# Mutating a nanobody against a Neptuniibacter STAS domain protein

The binder, a nanobody, covers a largely helical surface of a STAS domain-containing protein from an unclassified Neptuniibacter, where leucines lie among polar side chains. Every structure and outcome here is a computed prediction, and none comes from an experiment.

Target, possibly one domain of the protein: MMDANSVLAMPEELSIANVTEWQQKLGNYLNSVDSVVLDGAQLSRVDTAALQLLTAFCLKAQNLQKSVEWKNPSDSLVKTACQLGLEKTLSLKND

Starting nanobody, numbered sequentially: EVQLVESGGGVVQPGGSLRLSCVASRIPLSSSFVAWYRQTPGNQRDWLATIFLLDFTMYADSVKGRFTVSRDNAKNTVYLQMNSLRPEDTALYYCRDLKDDYWGQGTLVTVSS

Predicted starting complex, target first:
């Protein structure tokens, strides 16, 4: 039986406009779960600040030995991560 | 061939300071995210700090306030300034280029009296 809060739904936009809010949300989520699942179905707008926030989050999860998975990573997220060379760090690269 | 080379490790007393350097060849670190890690025997490498674009930096809680990462683009070098060192900071320290996933060979830091 899955906890209703085990998957974190990402917003339509993650950008400089809301990174402070989402830093808090991601931190609270990370502390509340044993493994991270991010749902990117709505996440259509990302910028460099968003990718930096997500990178720091994934690195922190790695230190806590918590896996990171994406459901429905959007084309926009994957494209932006690829442009910055961050696919592997963000768990967006199959291996 | 791309190389990352760490240096600046050594033996230091508790409370001391060291500055580590990570010098890159054949890639510009100014366009990459550069992270520092450390590893003790039998353990995974632990992330410590990353310097991002525009000198934005993030730190693991264990080193925040004691370690500072910085960059000198003219020398293609990233630094880790380590202050208030403790015996538990004893480790092999690596730099990593997150863009292309290159690692250095590591530089040893030993904190003991």
């Amino acid at each position: 039986m899955m906890d209703a809060n085990s998957v974190l739904a990402m917003p339509e936009e993650l950008s400089i406009a809301n990174v402070t809010e989402w830093q808090q949300k991601l931190g609270n989520y990370l502390n509340s779960v044993d493994s991270v699942v991010l749902d990117g179905a709505q996440l259509s707008r990302v910028d460099t600040a968003a990718l930096q926030l997500l990178t720091a989050f994934c690195l922190k999860a790695q230190n806590l030995q918590k896996s990171v998975e994406w459901k429905n990573p959007s084309d926009s997220l994957v494209k932006t991560a690829c442009q910055l060379g961050l696919e592997k760090t963000l768990s967006l690269k199959n291996d | 061939e791309v190389q990352l080379v760490e240096s600046g490790g050594g033996v230091v007393q508790p409370g001391g300071s060291l500055r580590l350097s990570c010098v890159a060849s054949r890639i510009p670190l100014s366009s990459s995210f550069v992270a520092w890690y450390r590893q003790t025997p039998g353990n995974q490498r632990d992330w410590l700090a990353t310097i991002f674009l525009l000198d934005f930096t993030m730190y693991a809680d264990s080193v925040k306030g004691r370690f500072t990462v910085s960059r000198d683009n003219a020398k293609n070098t990233v630094y880790l300034q380590m202050n208030s060192l403790r015996p538990e900071d004893t480790a092999l320290y690596y730099c990593r280029d997150l863009k292309d996933d290159y690692w250095g060979q590591g530089t040893l830091v030993t904190v003991s009296s």

At the start, the binder's Phe33 in CDR1 rests against target Gln52 and Leu86. In CDR2, Phe52 lies on target Gln52 and Thr55, and Met58 on target Ala56. Framework Trp47 meets target Leu59 and Asn63. In CDR3, Asp101 forms a salt bridge with target Lys88, which also lies near the binder's like-charged Arg96. Each step mutates the working design, the best so far, and is compared with it.

## 1. Binder positions 52 and 99

With leucine in place of Phe52 and arginine in place of Lys99, predicted binding is weaker. Phe52 lies against target Gln52 and Thr55, while Lys99 in CDR3 only grazes target Leu84 and Gly85. The variant has no reliable docked position, and the loss cannot be assigned to either mutation. Neither is kept.

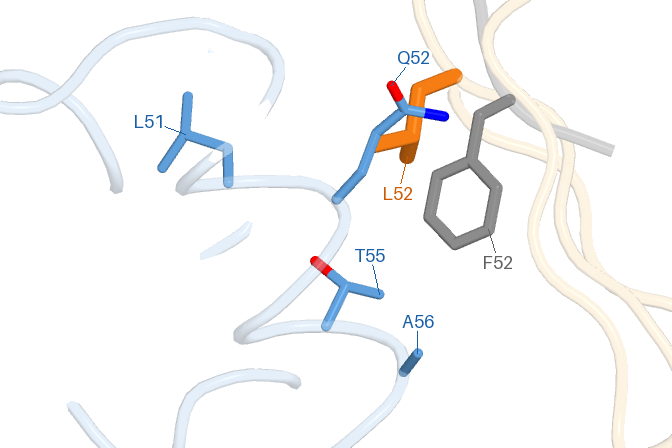
Leucine in place of Phe52 near target Leu51, Gln52, Thr55 and Ala56, with the old side chain gray, the new one orange and target residues blue. Throughout, dashed lines are the polar contacts of just the one model drawn; only those that persist from model to model count as bonds in the text.

## 2. Binder positions 56 and 99

Tyrosine in place of Phe56, together with arginine in place of Lys99, makes the design more likely to bind, by the model. In CDR2, tyrosine brushes target Gln52 just as phenylalanine does. Arg99 extends the light contact with target Leu84 and Gly85 to Gln83. These small differences do not show which mutation helps. Both enter the working design.

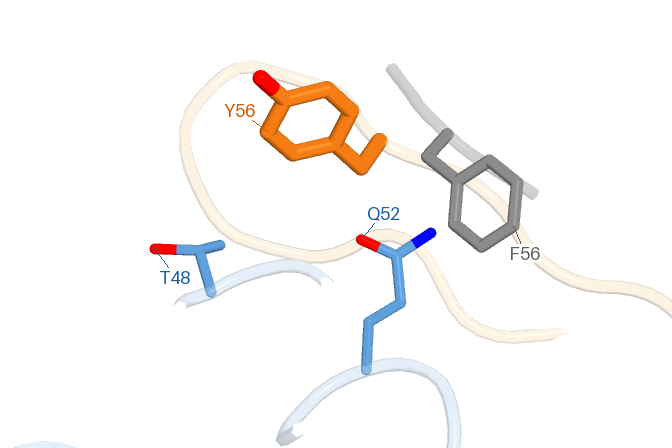
Tyrosine in place of Phe56, with target Thr48 and Gln52.

## 3. Binder position 98

Tyrosine in place of Leu98 leaves predicted binding much weaker. This CDR3 leucine sits lightly against target Thr55, Gly85 and Thr89, and the model cannot place the tyrosine variant with confidence. A longer, rigid ring with a hydroxyl may not fit the space. Leu98 stays.

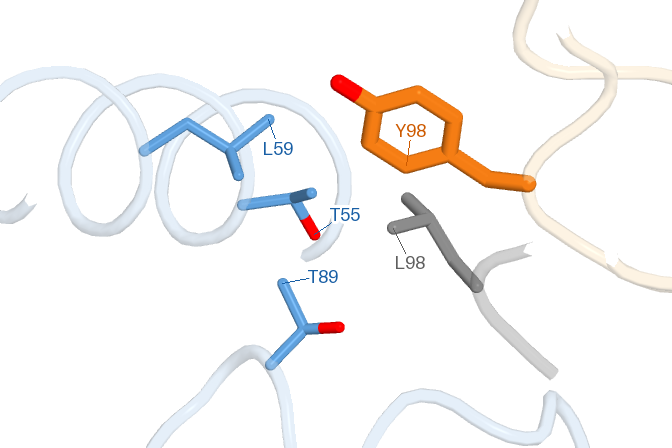
Tyrosine in place of Leu98, with target Thr55, Leu59 and Thr89.

## 4. Binder position 52

With tryptophan in place of Phe52, predicted binding is essentially unchanged. The larger ring keeps the contacts with target Gln52 and Thr55 and also reaches Leu86, while binder Arg96 is no longer close to target Lys88. The site appears to accept a bigger aromatic group without rewarding it, so Phe52 remains.

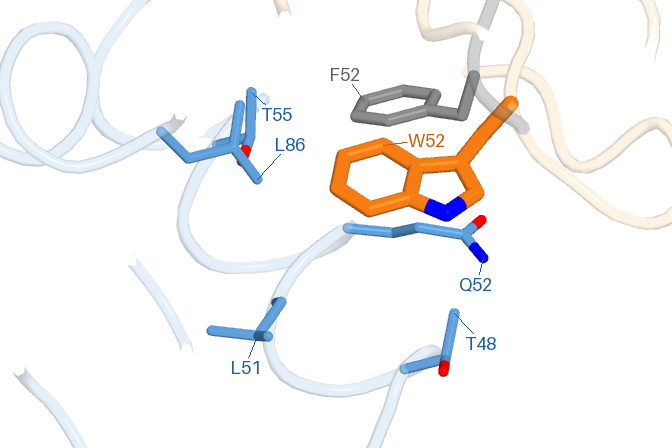
Tryptophan in place of Phe52, with target Thr48, Leu51, Gln52, Thr55 and Leu86.

## 5. Binder position 58

Threonine in place of Met58 makes the design less likely to bind, by the model. Methionine reaches from CDR2 to Ala56 on a target helix, and the threonine variant has no dependable binding geometry. A short, branched, polar side chain probably cannot cover that small hydrophobic patch. Met58 is retained.

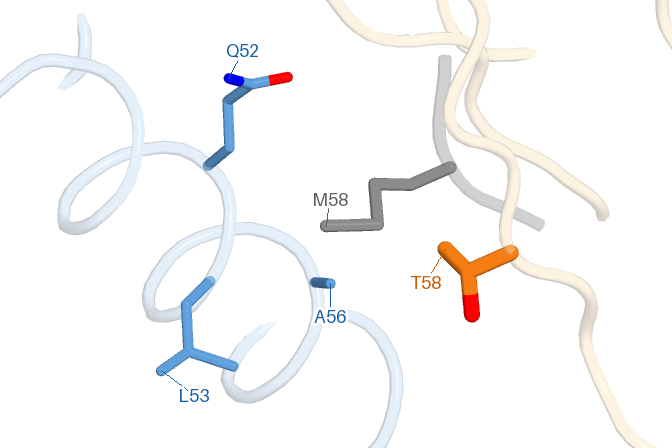
Threonine in place of Met58, with target Gln52, Leu53 and Ala56.

## 6. Binder position 52

Leucine in place of Phe52, this time alone, gives far weaker predicted binding. The model no longer settles on a complex. Leucine is hydrophobic but lacks the flat face that phenylalanine and tryptophan lay against target Gln52 and Thr55, which may also explain step 1. The mutation is dropped.

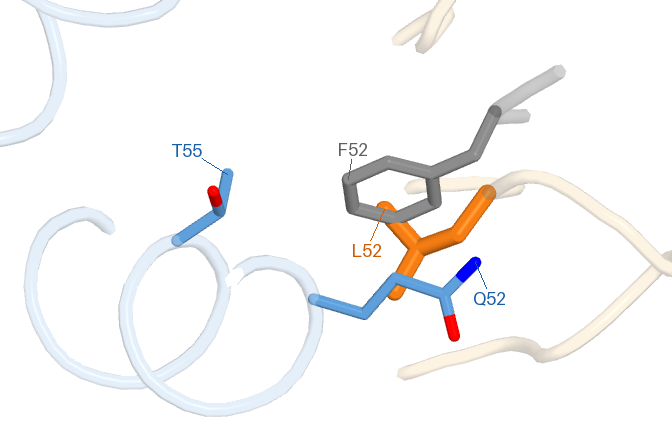
Leucine in place of Phe52, with target Gln52 and Thr55.

## 7. Binder position 56

With proline in place of Tyr56, the design is less likely to bind, by the model. Tyrosine only skims target Gln52, yet the proline variant's placement is uncertain. So light a contact hardly explains the loss; proline may instead distort CDR2 by restricting its backbone. Tyr56 stays.

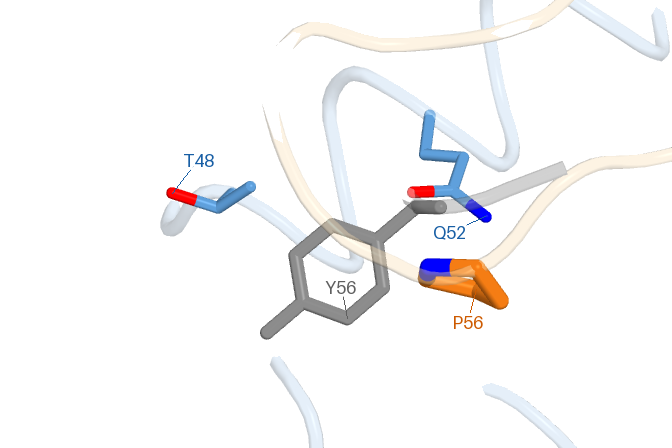
Proline in place of Tyr56, laid onto the earlier design's pose, with target Thr48 and Gln52.

## 8. Binder position 58

Leucine in place of Met58 weakens predicted binding sharply. No trustworthy arrangement emerges to compare with methionine's contact on target Ala56. Since both leucine and threonine fall short, hydrophobicity alone seems insufficient, and methionine's unbranched, flexible reach may be what fits. The working design is unchanged.

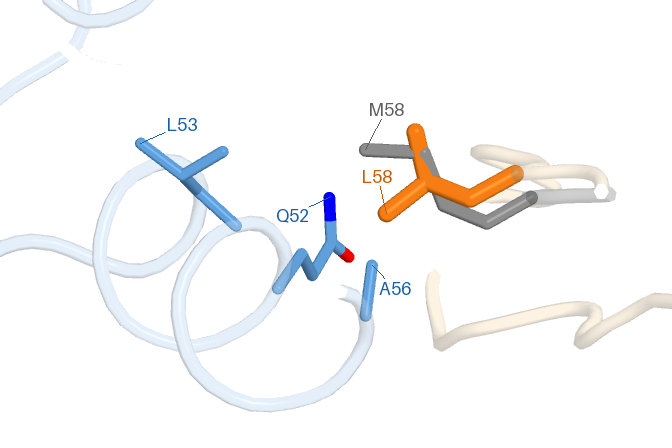
Leucine in place of Met58, with target Gln52, Leu53 and Ala56.

## 9. Binder position 99

With leucine in place of Arg99, the design is far less likely to bind, by the model. Arginine lightly meets target Gln83, Leu84 and Gly85, where a helix gives way to a loop, and the leucine variant does not dock convincingly. Backbone carbonyls at a helix end often suit a long, positive side chain, which may be why arginine or lysine serves here. Arg99 is kept.

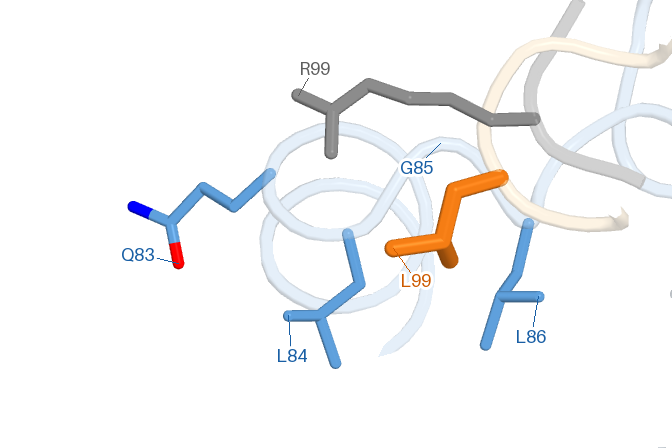
Leucine in place of Arg99, with target Gln83, Leu84, Gly85 and Leu86.

## 10. Binder position 33

Histidine in place of Phe33 makes predicted binding much stronger. Histidine preserves phenylalanine's packing against target Leu86 and adds a hydrogen bond to the backbone of target Leu84. Binder Arg99 now bonds to that backbone too and settles against target Gly85, while binder Arg96 is no longer near target Lys88. A ring that both packs and hydrogen-bonds seems well matched to this mix of leucine and accessible backbone. His33 joins the working design.

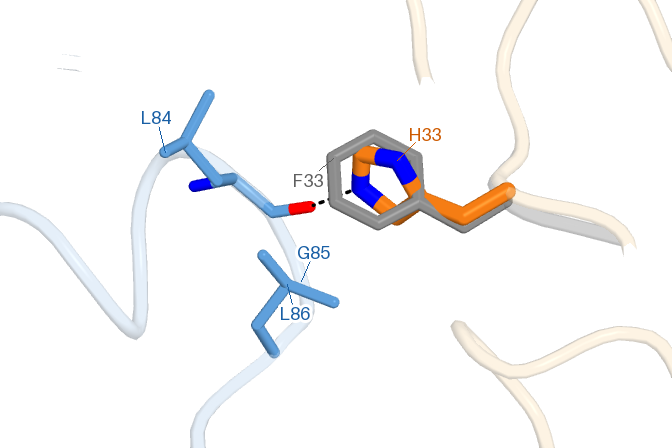
Histidine in place of Phe33, with target Leu84, Gly85 and Leu86.

## 11. Binder position 33

Arginine in place of His33 leaves the design much less likely to bind, by the model. Histidine engages target Leu84 and Leu86, whereas the arginine variant cannot be positioned reliably. Arginine can donate hydrogen bonds, but it is probably too long or too strongly charged for a spot that takes a compact ring. His33 stays.

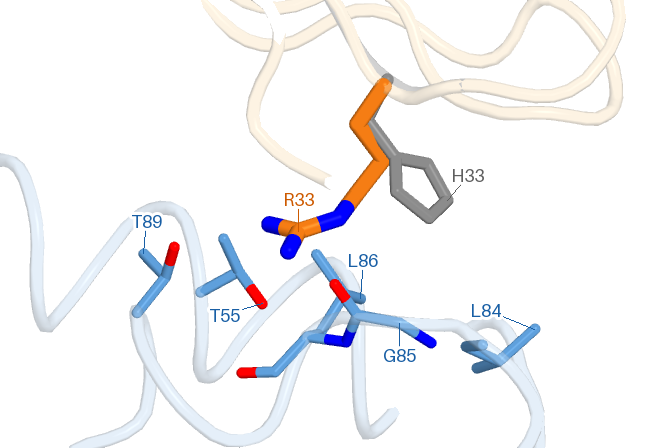
Arginine in place of His33, laid onto the earlier design's pose, with target Thr55, Leu84, Gly85, Leu86 and Thr89.

## 12. Binder position 56

With arginine in place of Tyr56, predicted binding is stronger. Tyrosine by now packs against target Gln52, and arginine does the same, so the contacts do not explain the gain. A flexible, charged side chain may simply suit this polar neighbor better. Arg56 is carried forward.

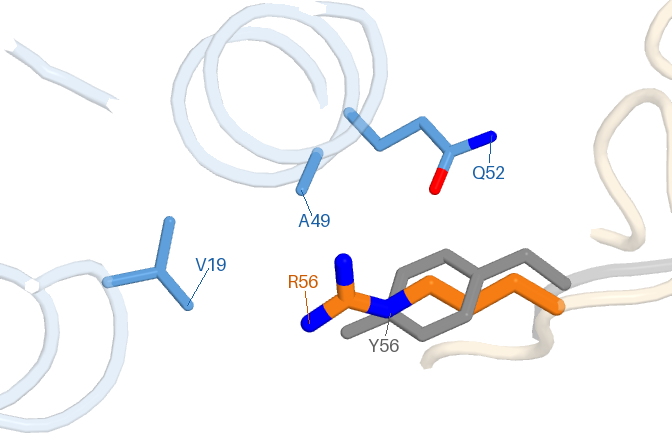
Arginine in place of Tyr56, with target Val19, Ala49 and Gln52.

## 13. Binder positions 59 and 98

Asparagine in place of Tyr59, combined with valine in place of Leu98, gives much weaker predicted binding. Tyr59 in CDR2 has only a glancing contact with target Lys60, while Leu98 now rests on target Leu86. The variant yields no credible complex. Valine may be too short to reach Leu86, but either mutation could be responsible, and both are discarded.

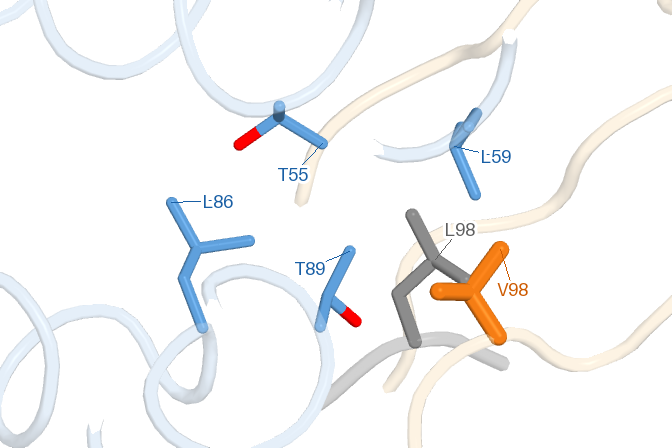
Valine in place of Leu98, with target Thr55, Leu59, Leu86 and Thr89.

## 14. Binder position 52

Leucine in place of Phe52, now alongside His33 and Arg56, makes the design far less likely to bind, by the model. This time a complex can be inspected: leucine still meets target Gln52 but loses Thr55. Binder Trp47 also loses its packing against target Lys60, and a new hydrogen bond from binder Tyr37 to target Gln62 does not compensate. The aromatic ring appears necessary to span Gln52 and Thr55, and Phe52 remains.

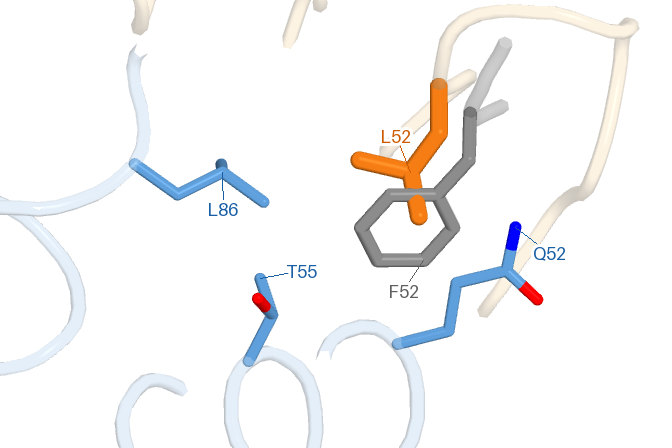
Leucine in place of Phe52, with target Gln52, Thr55 and Leu86.

## 15. Binder position 52

With histidine in place of Phe52, predicted binding is far weaker. The model finds no secure placement for the variant. Histidine is aromatic, but smaller and more polar than phenylalanine or tryptophan, so the patch at target Gln52 and Thr55 probably needs a broad, hydrophobic ring. The mutation is not adopted.

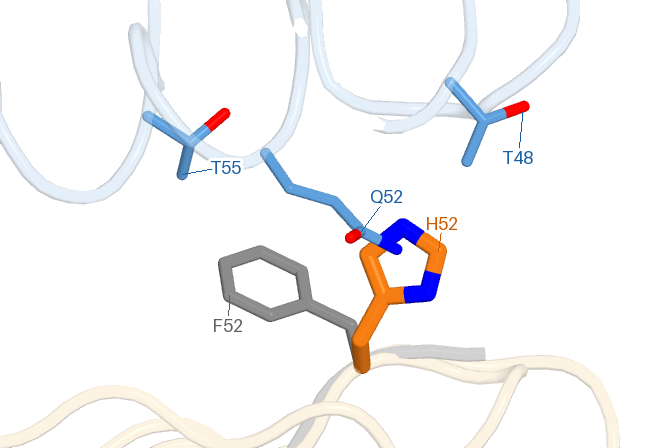
Histidine in place of Phe52, laid onto the earlier design's pose, with target Thr48, Gln52 and Thr55.

## 16. Binder position 33

Methionine in place of His33 greatly weakens predicted binding. Methionine still packs against target Leu86 but gives up the hydrogen bond to the Leu84 backbone. Binder Arg99 gains a bond to the target's Gln83 backbone while losing its packing on Gly85, and binder Arg56 loses its packing on target Gln52. As with phenylalanine, packing alone seems to supply only part of what histidine offers. His33 is retained.

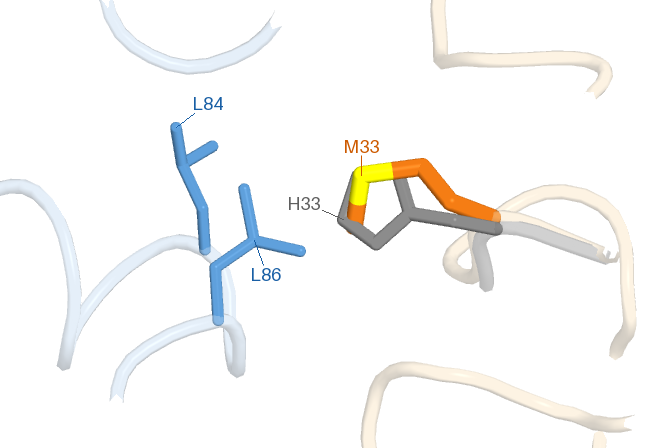
Methionine in place of His33, with target Leu84 and Leu86.

## 17. Binder positions 33 and 58

With glutamine in place of His33 and leucine in place of Met58, the design is much less likely to bind, by the model. His33 engages target Leu84 and Leu86, and Met58 now spans target Gln52, Leu53 and Ala56; the variant's own contacts are too uncertain to read. Leucine at 58 was damaging alone in step 8, so glutamine's effect is unresolved. Neither mutation is kept.

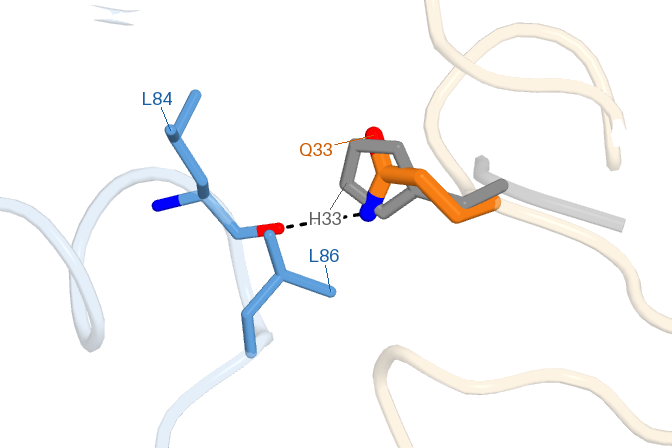
Glutamine in place of His33, with target Leu84 and Leu86.

## The resulting design

The best design overall comes from step 12 and differs from the start by His33, Arg56 and Arg99. Its predicted binding is much stronger than the starting nanobody's, and its interface is modelled with confidence.

Final nanobody: EVQLVESGGGVVQPGGSLRLSCVASRIPLSSSHVAWYRQTPGNQRDWLATIFLLDRTMYADSVKGRFTVSRDNAKNTVYLQMNSLRPEDTALYYCRDLRDDYWGQGTLVTVSS

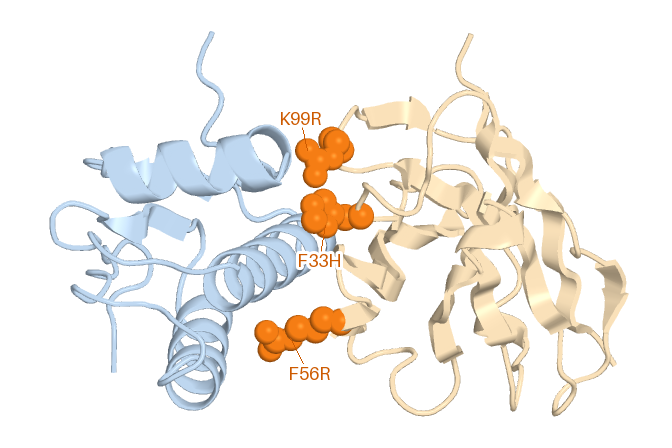
The whole final complex, with the target pale blue, the binder pale orange and the side chains that differ from the start as orange spheres.

## What the predictions favor

Around target Leu84, Gly85 and Leu86, the predictions favor a binder that combines packing with hydrogen bonds to the backbone. Histidine at binder position 33 does both, arginine at 99 bonds to the same Leu84 backbone, and leucine at 98 adds packing against Leu86.

Along the target helix from Gln52 to Ala56, they favor a broad hydrophobic ring at binder position 52, either phenylalanine or tryptophan, and flexible methionine at 58. At 56, arginine is preferred to tyrosine, for reasons the contacts leave open.

The modelled interface also includes the salt bridge from binder Asp101 to target Lys88, a backbone hydrogen bond between binder Leu53 and target Gln52, and framework contacts from Gln44 and Trp47 to the target stretch between Leu59 and Gln65. These binder residues are never mutated, so their importance is untested.

The predictions argue against arginine or methionine at binder position 33, leucine or histidine at 52, proline at 56, threonine or leucine at 58, tyrosine at 98 and leucine at 99. Even positions with only light contacts can be sensitive, and hydrophobicity without the matching shape is not expected to be enough.